The target surface in this design is made of a helix and a neighbouring strand with its flanking loops, and it mixes hydrophobic, polar and basic side chains. It belongs to a lectin-like protein from the bichir family, Polypteridae, and the sequence may represent a single domain. The binder is a 71-residue minibinder that meets it with two helices. Every structure and effect described here is computed, and none rests on a binding measurement.

Target sequence: MATTLGLLLAAFIISTVTDVSYGLDSCEPGWVSYSNKCYQYFPMRKAWIDAELYCISLGGNLASVHSSIANQFITSLIRSRDSSGPSSWLGGSNCVRTSSWLWTDGSQWDFTNWNPFEPNNVGGNEKCFNTNFMVQGGWNDIDCSNQYPFVCMKNKPLKPWSGEERSHERH

Starting binder: DDEEDDKYLKDNYQVIKDFLKDGEPSEDEKEVIRTILKNIFEDEKLKEKFIEMAKDSKSVMSMVEEVLKNQ

Folding the sequences together gives this model.
């Protein structure tokens, strides 16, 4: 009886230690963990929809931003990969209806950092936005067909990241 | 101005603290922290204000010292 209880407790302890020891909040290599999400900057230039589809193929969306602190993180992420801080796509669009901005990830549109007098919809065809337009962290609406680098965001993995999985994912 | 500088520094300090709160950051996360610090340190006034803001945080000051050593 005592031996059976000891084995059950040991199995429980081993299971919990394994879960704790391997970075439940870790993102895969190349992705930056921030605010319970994983982010990556991609330097290849794509039209907004192609950038979104690329993020979707990775299990995510173009990034959404919900605070000035998160906006500063995004600005710094871009600069950490390209020190020029190039203008980059994020996940906002009003292409369905001009009065309604939406994030592709379905989160609430509850924060903006538009440059002065933006969005101005120049030419009636500016339905997407980029960040780092003219000033770092500043947003500008622009034609979705322009090609920019971009930031993807995805949820952290449901399972802990492990060294064996990381080595097998590389080709 | 001073209000904009203080907001900028506070937001960046919070980003760094967010990276450091859950244990050792990954190398990718550290590169973002280093970028934040290098950008702040390009302006001597902002550098002095940031170090004063962060002086009591051992983890943040460890990253500050790493950046300063490699400049």
């Amino acid at each position: 009886m005592a031996t059976t209880l000891g084995l059950l407790l040991a199995a429980f302890i081993i299971s919990t230690v394994t879960d704790v020891s391997y970075g439940l909040d870790s993102c895969e290599p190349g992705w930056v963990s921030y605010s319970n999400k994983c982010y990556q900057y991609f330097p290849m230039r794509k039209a907004w929809i192609d950038a979104e589809l690329y993020c979707i193929s990775l299990g995510g969306n173009l990034a959404s931003v919900h605070s000035s602190i998160a906006n500063q993180f995004i600005t710094s992420l871009i600069r950490s990969r390209d020190s020029s801080g190039p203008s980059s796509w994020l996940g906002g669009s009003n292409c369905v209806r001009t009065s309604s901005w939406l994030w592709t990830d379905g989160s609430q549109w509850d924060f903006t950092n538009w440059n002065p007098f933006e969005p101005n919809n120049v030419g009636g065809n500016e339905k997407c936005f980029n960040t780092n337009f003219m000033v770092q962290g500043g947003w500008n609406d622009i034609d979705c067909s322009n090609q920019y680098p971009f930031v993807c965001m995805k949820n952290k993995p449901l399972k802990p990241w492990s060294g064996e999985e990381r080595s097998h994912e590389r080709h | 101005d001073d209000e904009e500088d203080d907001k900028y520094l506070k937001d960046n300090y919070q980003v760094i603290k967010d990276f450091l709160k859950d244990g050792e950051p990954s190398e990718d996360e550290k590169e973002v922290i280093r970028t934040i610090l290098k950008n702040i340190f390009e302006d001597e006034k902002l550098k002095e204000k940031f170090i004063e803001m962060a002086k009591d945080s051992k983890s943040v000051m460890s990253m500050v010292e790493e950046v300063l050593k490699n400049q």

## Step 1: E31V

E31, in binder helix 2, only grazes target S80 and R81. E31V is predicted to destabilize the complex severely. The binder adopts a different pose, with V31 against target Y34 and F73. Trading a charge near R81 for a hydrophobic group may favor this other, poorer arrangement.

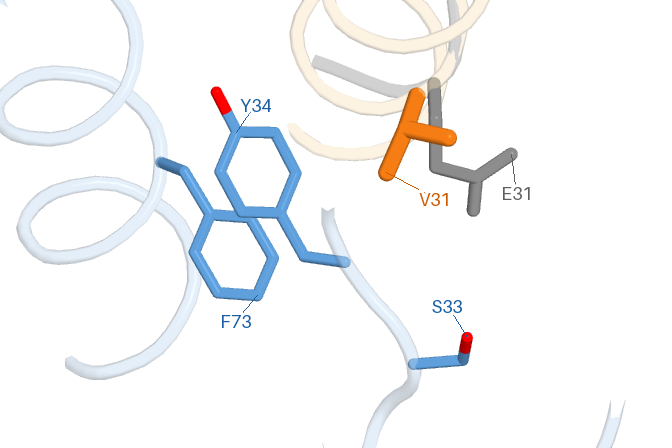
E31V near target S33, Y34 and F73, with the old binder laid onto the new pose, the old side chain gray, the new one orange and target residues blue. Only one of the repeated predictions is pictured each time, with dashes for its possible hydrogen bonds; the description keeps to bonds found in a majority of the models.

## Step 2: I36V/N39L

In helix 2, I36 rests on target S76, while N39 lies against target R79 and hydrogen-bonds to it. With I36V/N39L in place, the modelled binder falls far behind the starting design. No reliable pose emerges. Valine shortens the reach toward S76 and leucine cannot make the hydrogen bond, so either could be responsible.

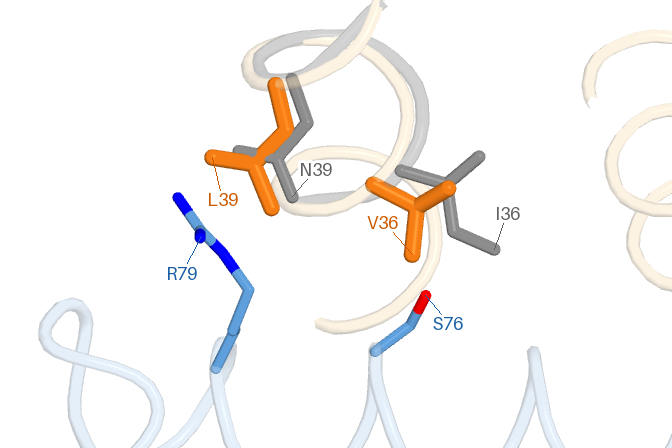
I36V/N39L laid onto the earlier pose, beside target S76 and R79.

## Step 3: D28E

Binder D28, in helix 2, forms a salt bridge with target R81 and touches target G30, hydrogen-bonding to its backbone. The binder with D28E is predicted to bind far more weakly, and its placement becomes uncertain. The charge is unchanged, so length is the likely problem: an extra methylene may keep the carboxylate from meeting both partners.

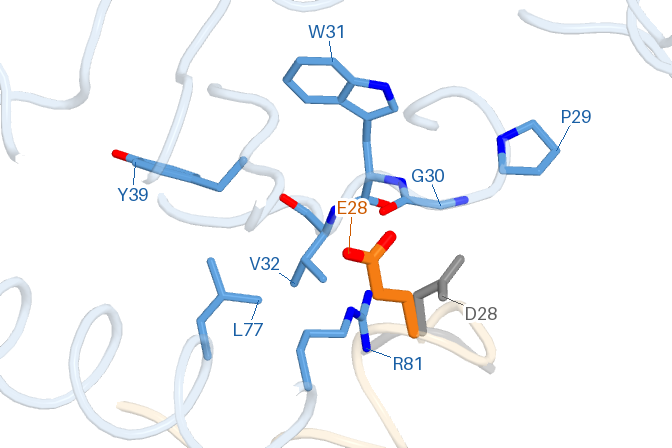
D28E laid onto the earlier pose, with target residues including G30, V32 and R81.

## Step 4: D11E/N39A

D11, in helix 1, hydrogen-bonds to target S68 and contacts S68, I69 and Q72. Binder N39 bonds to target R79. Computationally, D11E/N39A greatly destabilizes the complex, leaving no dependable pose. A longer acid may overshoot S68, and alanine gives up the bond to R79, but their effects cannot be separated.

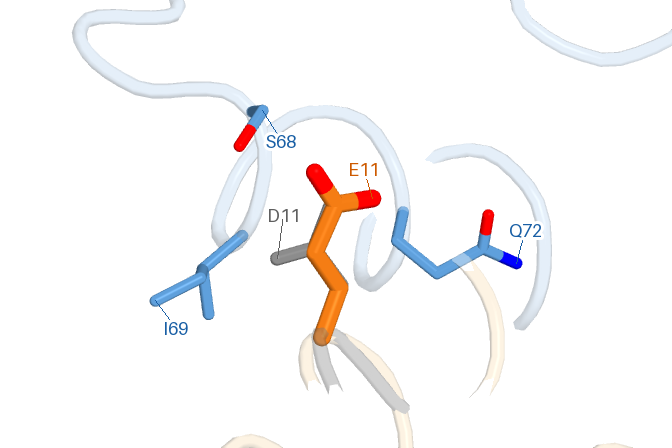
D11E laid onto the earlier pose, beside target S68, I69 and Q72.

## Step 5: V15R/D28E

V15, in helix 1, sits on the hydrophobic target pair I69 and F73, and binder D28 links target G30 and R81. With V15R/D28E, predicted binding drops far below that of the best design so far. The pose is again unresolved. Arginine seems ill suited to a nonpolar patch, but D28E alone already causes a large loss, so this step says little about V15R.

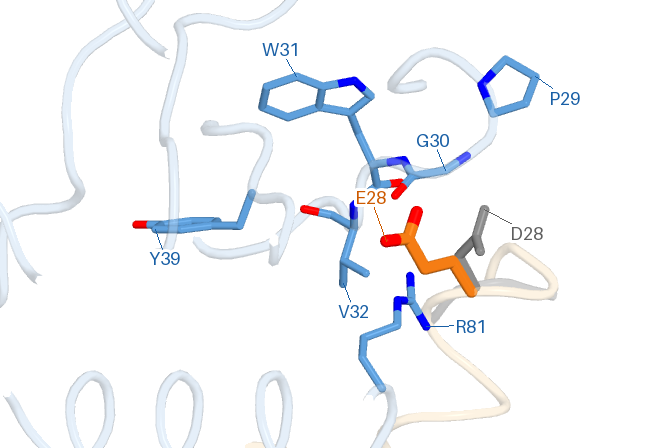
D28E laid onto the earlier pose, near target G30, W31, V32 and R81.

## Step 6: D1S

D1, at the binder's N-terminus, has no lasting contact with the target. The binder with D1S is predicted to outbind the starting design, and the mutation is carried forward. S1 makes no steady contact either, so the interface does not explain the gain. Serine might ease repulsion in this very acidic stretch or help start the helix.

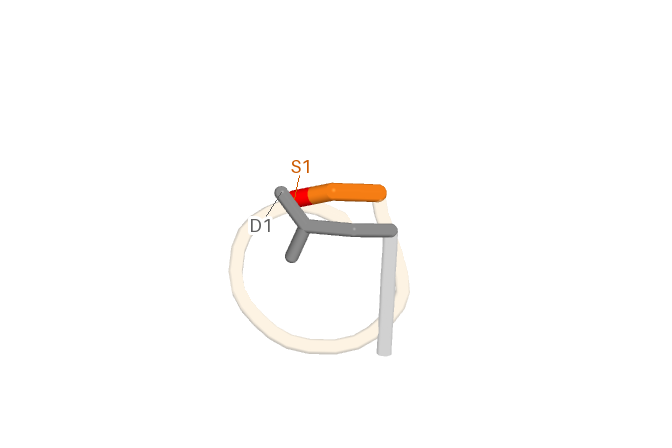
D1S, with no target residue close enough to be drawn.

## Step 7: N12D/Q14R

In helix 1, N12 touches and hydrogen-bonds to target Q72, and Q14 leans on target I69. N12D/Q14R is expected to destabilize the complex sharply. The binder finds no convincing placement. Aspartate loses the hydrogen-bond donor of asparagine, while arginine brings bulk and charge next to I69, and either may contribute.

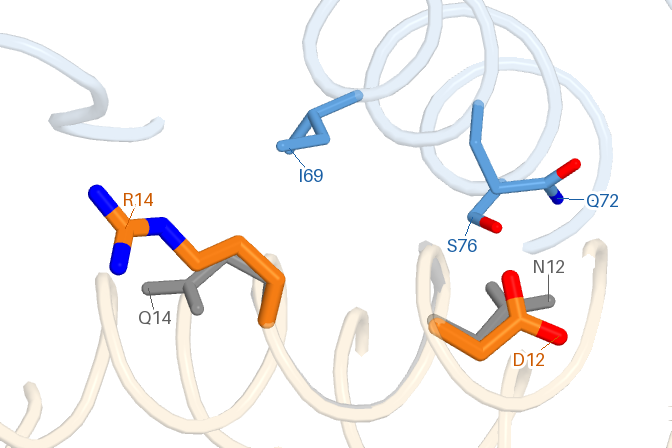
N12D/Q14R laid onto the earlier pose, beside target I69, Q72 and S76.

## Step 8: D2E/E29Q

D2, early in helix 1, makes no steady target contact. E29, in helix 2, touches target S33 and hydrogen-bonds to its backbone. With D2E/E29Q in place, the modelled binder outbinds the best design so far, and both mutations stay. E2 still lacks a partner, Q29 keeps the backbone bond, and binder E31 gains a salt bridge with target R81. A neutral amide may suit the backbone better than a charge does, though neither mutation is tested alone.

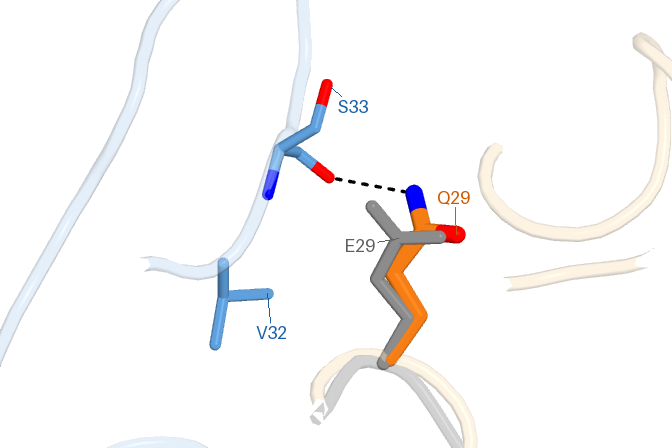
E29Q beside target V32 and S33.

## Step 9: D11P/N39L

Binder D11 bonds to target S68 and also meets I69 and Q72, while binder N39 bonds to target R79. The binder with D11P/N39L has much weaker predicted binding, with no trustworthy pose. Both side-chain hydrogen bonds become impossible, and proline probably distorts helix 1 as well.

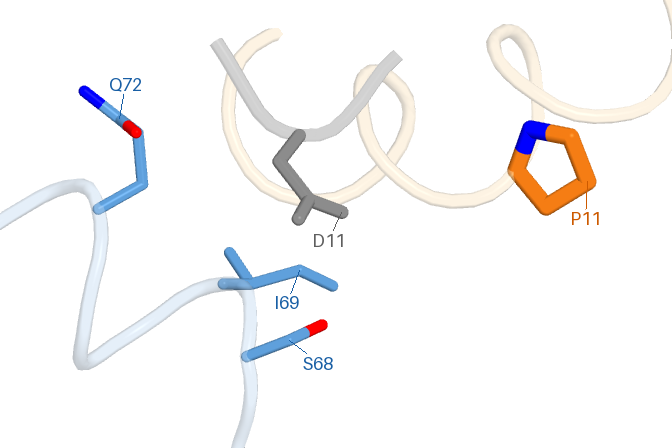
D11P laid onto the earlier pose, beside target S68, I69 and Q72.

## Step 10: Q29F

Binder Q29 hydrogen-bonds to the backbone of target S33. Q29F is computed to destabilize the complex greatly. The ring settles against target V32, but the backbone bond disappears, as does the salt bridge from binder E31 to target R81. The new hydrophobic contact apparently cannot repay these polar losses.

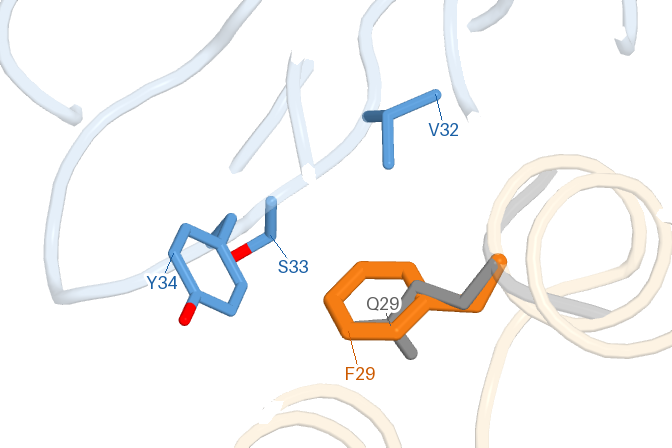
Q29F beside target V32, S33 and Y34.

## Step 11: V15P/Q29E

Binder V15 covers target I69 and F73, and binder Q29 bonds to the target's S33 backbone. With V15P/Q29E, the prediction falls far short of the best design so far. No pose can be assigned with confidence. Earlier designs dock with glutamate at 29, so a proline disrupting helix 1 is the likelier cause.

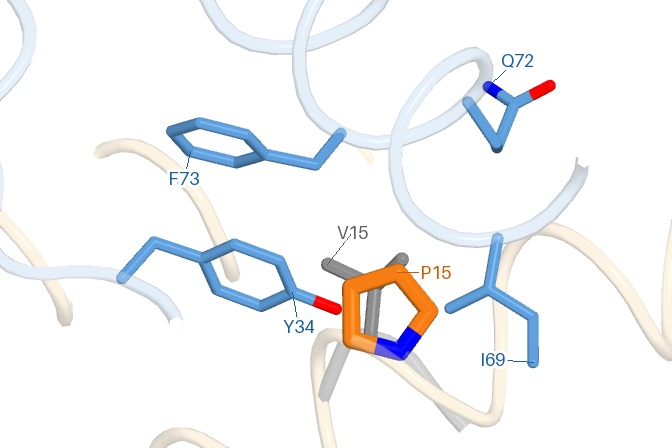
V15P laid onto the earlier pose, near target Y34, I69, Q72 and F73.

## Step 12: D18E/F19L

In helix 1, D18 touches and hydrogen-bonds to target Y34, and F19 lies against target V32, Y34 and F73. The binder with D18E/F19L is predicted to outbind the best design so far and replaces it. E18 contacts target Y34 and S35, now bonding to the S35 backbone, while L19 touches only Y34. Binder D28 gains contact with target V32, and binder V32 with target F73. The smaller leucine may let helix 2 settle closer while the longer acid extends the interface, so the credit stays with the pair.

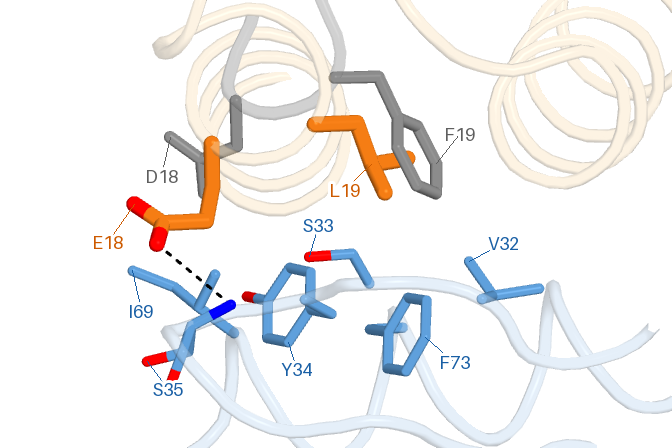
D18E/F19L with target residues including V32, Y34, S35 and F73.

## Step 13: N39K

Binder N39 hydrogen-bonds to target R79. N39K leaves the predicted stability of the complex about unchanged and is not kept. K39 rests against R79 without the hydrogen bond, perhaps compensating through its long aliphatic stem. That bond thus seems dispensable, which cautions against blaming its loss for steps 2, 4 and 9.

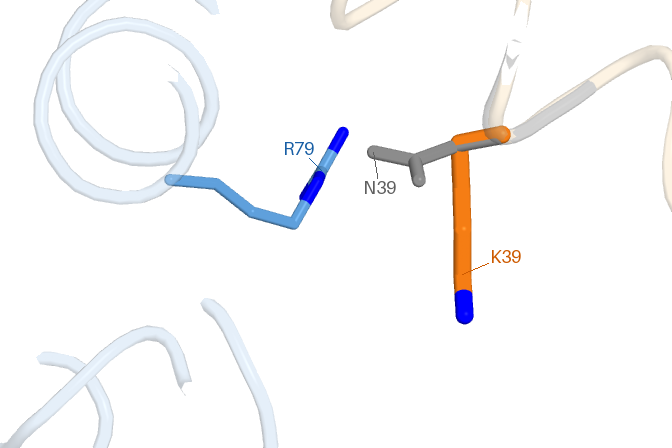
N39K beside target R79.

## Step 14: Q14E/K38N

Binder Q14 contacts target I69, whereas K38, in helix 2, has no regular target partner. With Q14E/K38N in place, the modelled binder roughly matches the best design so far, and neither mutation is retained. E14 still touches I69, probably because glutamate and glutamine have much the same shape. N38 makes no steady contact.

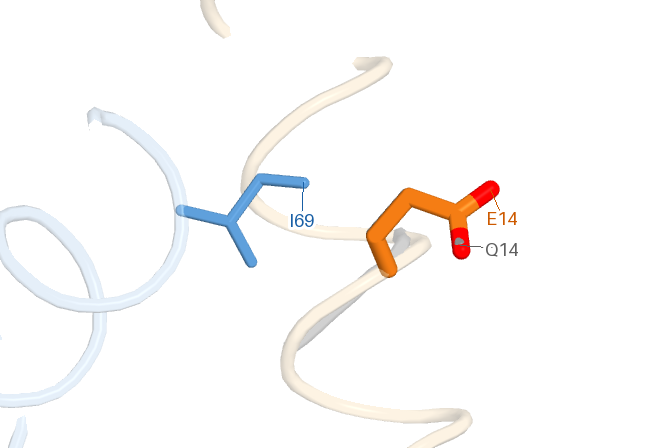
Q14E beside target I69.

## Step 15: L19G

Binder L19 rests on target Y34. The binder with L19G is predicted to underperform the best design so far. G19 has no steady contact, and three other binder residues lose interactions: E18 its packing on target S35, D28 its contact with target V32, and Q29 its bond to the target's S33 backbone. Leucine can stand in for phenylalanine here, but removing the side chain likely leaves a gap and loosens the helix.

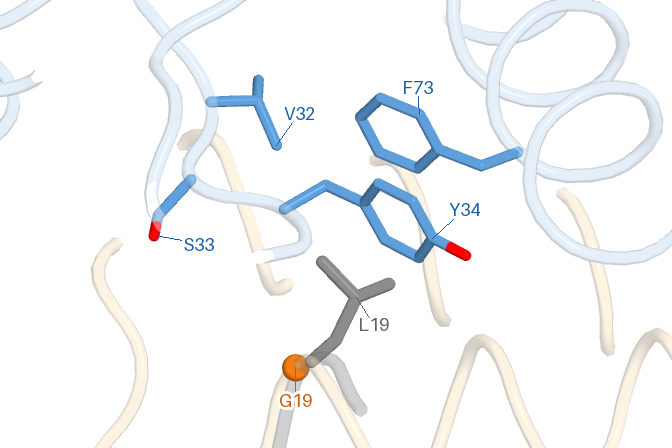
L19G near target V32, S33, Y34 and F73.

## The resulting design

The best design overall comes from step 12 and carries D1S/D2E/D18E/F19L/E29Q. It has a confidently modelled interface and is predicted to bind far better than the start.

Final binder: SEEEDDKYLKDNYQVIKELLKDGEPSEDQKEVIRTILKNIFEDEKLKEKFIEMAKDSKSVMSMVEEVLKNQ

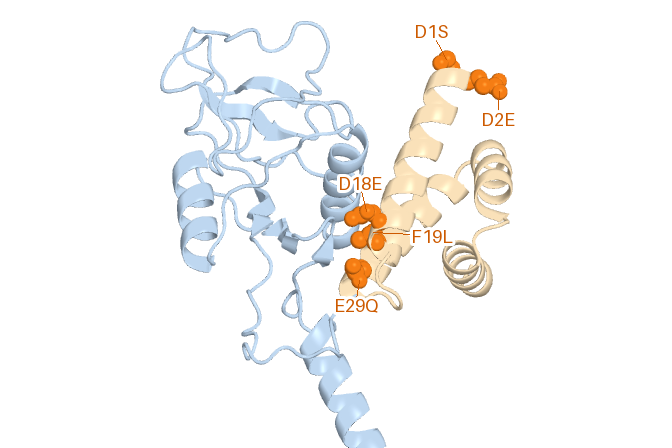
The whole final complex, with the target pale blue, the binder pale orange and side chains that differ from the start as orange spheres.

## What this target wants

The predictions favor a hydrophobic centre of modest side chains. Binder V15 covers target I69, Q72 and F73, and binder L19 meets target Y34. Binder V32, never varied, contacts target V32, F73, S76 and L77, with binder T35 and I36 packing nearby.

Around this centre, they favor polar groups of suitable length. The clearest cases are a short acid at binder position 28, for target G30 and R81, and a hydrogen-bonding residue at 29, for the target's S33 backbone. Glutamate at 18, paired with leucine at 19, reaches the target's S35 backbone. Binder K7 and D11 bond to target S68, and binder N12 to target Q72, though their individual worth is untested. Binder positions 14 and 39 tolerate some polar alternatives.

The predictions argue against glutamate at binder position 28, phenylalanine at 29, valine at 31 and glycine at 19. Proline within helix 1 also looks unfavorable, although it appears only alongside other mutations.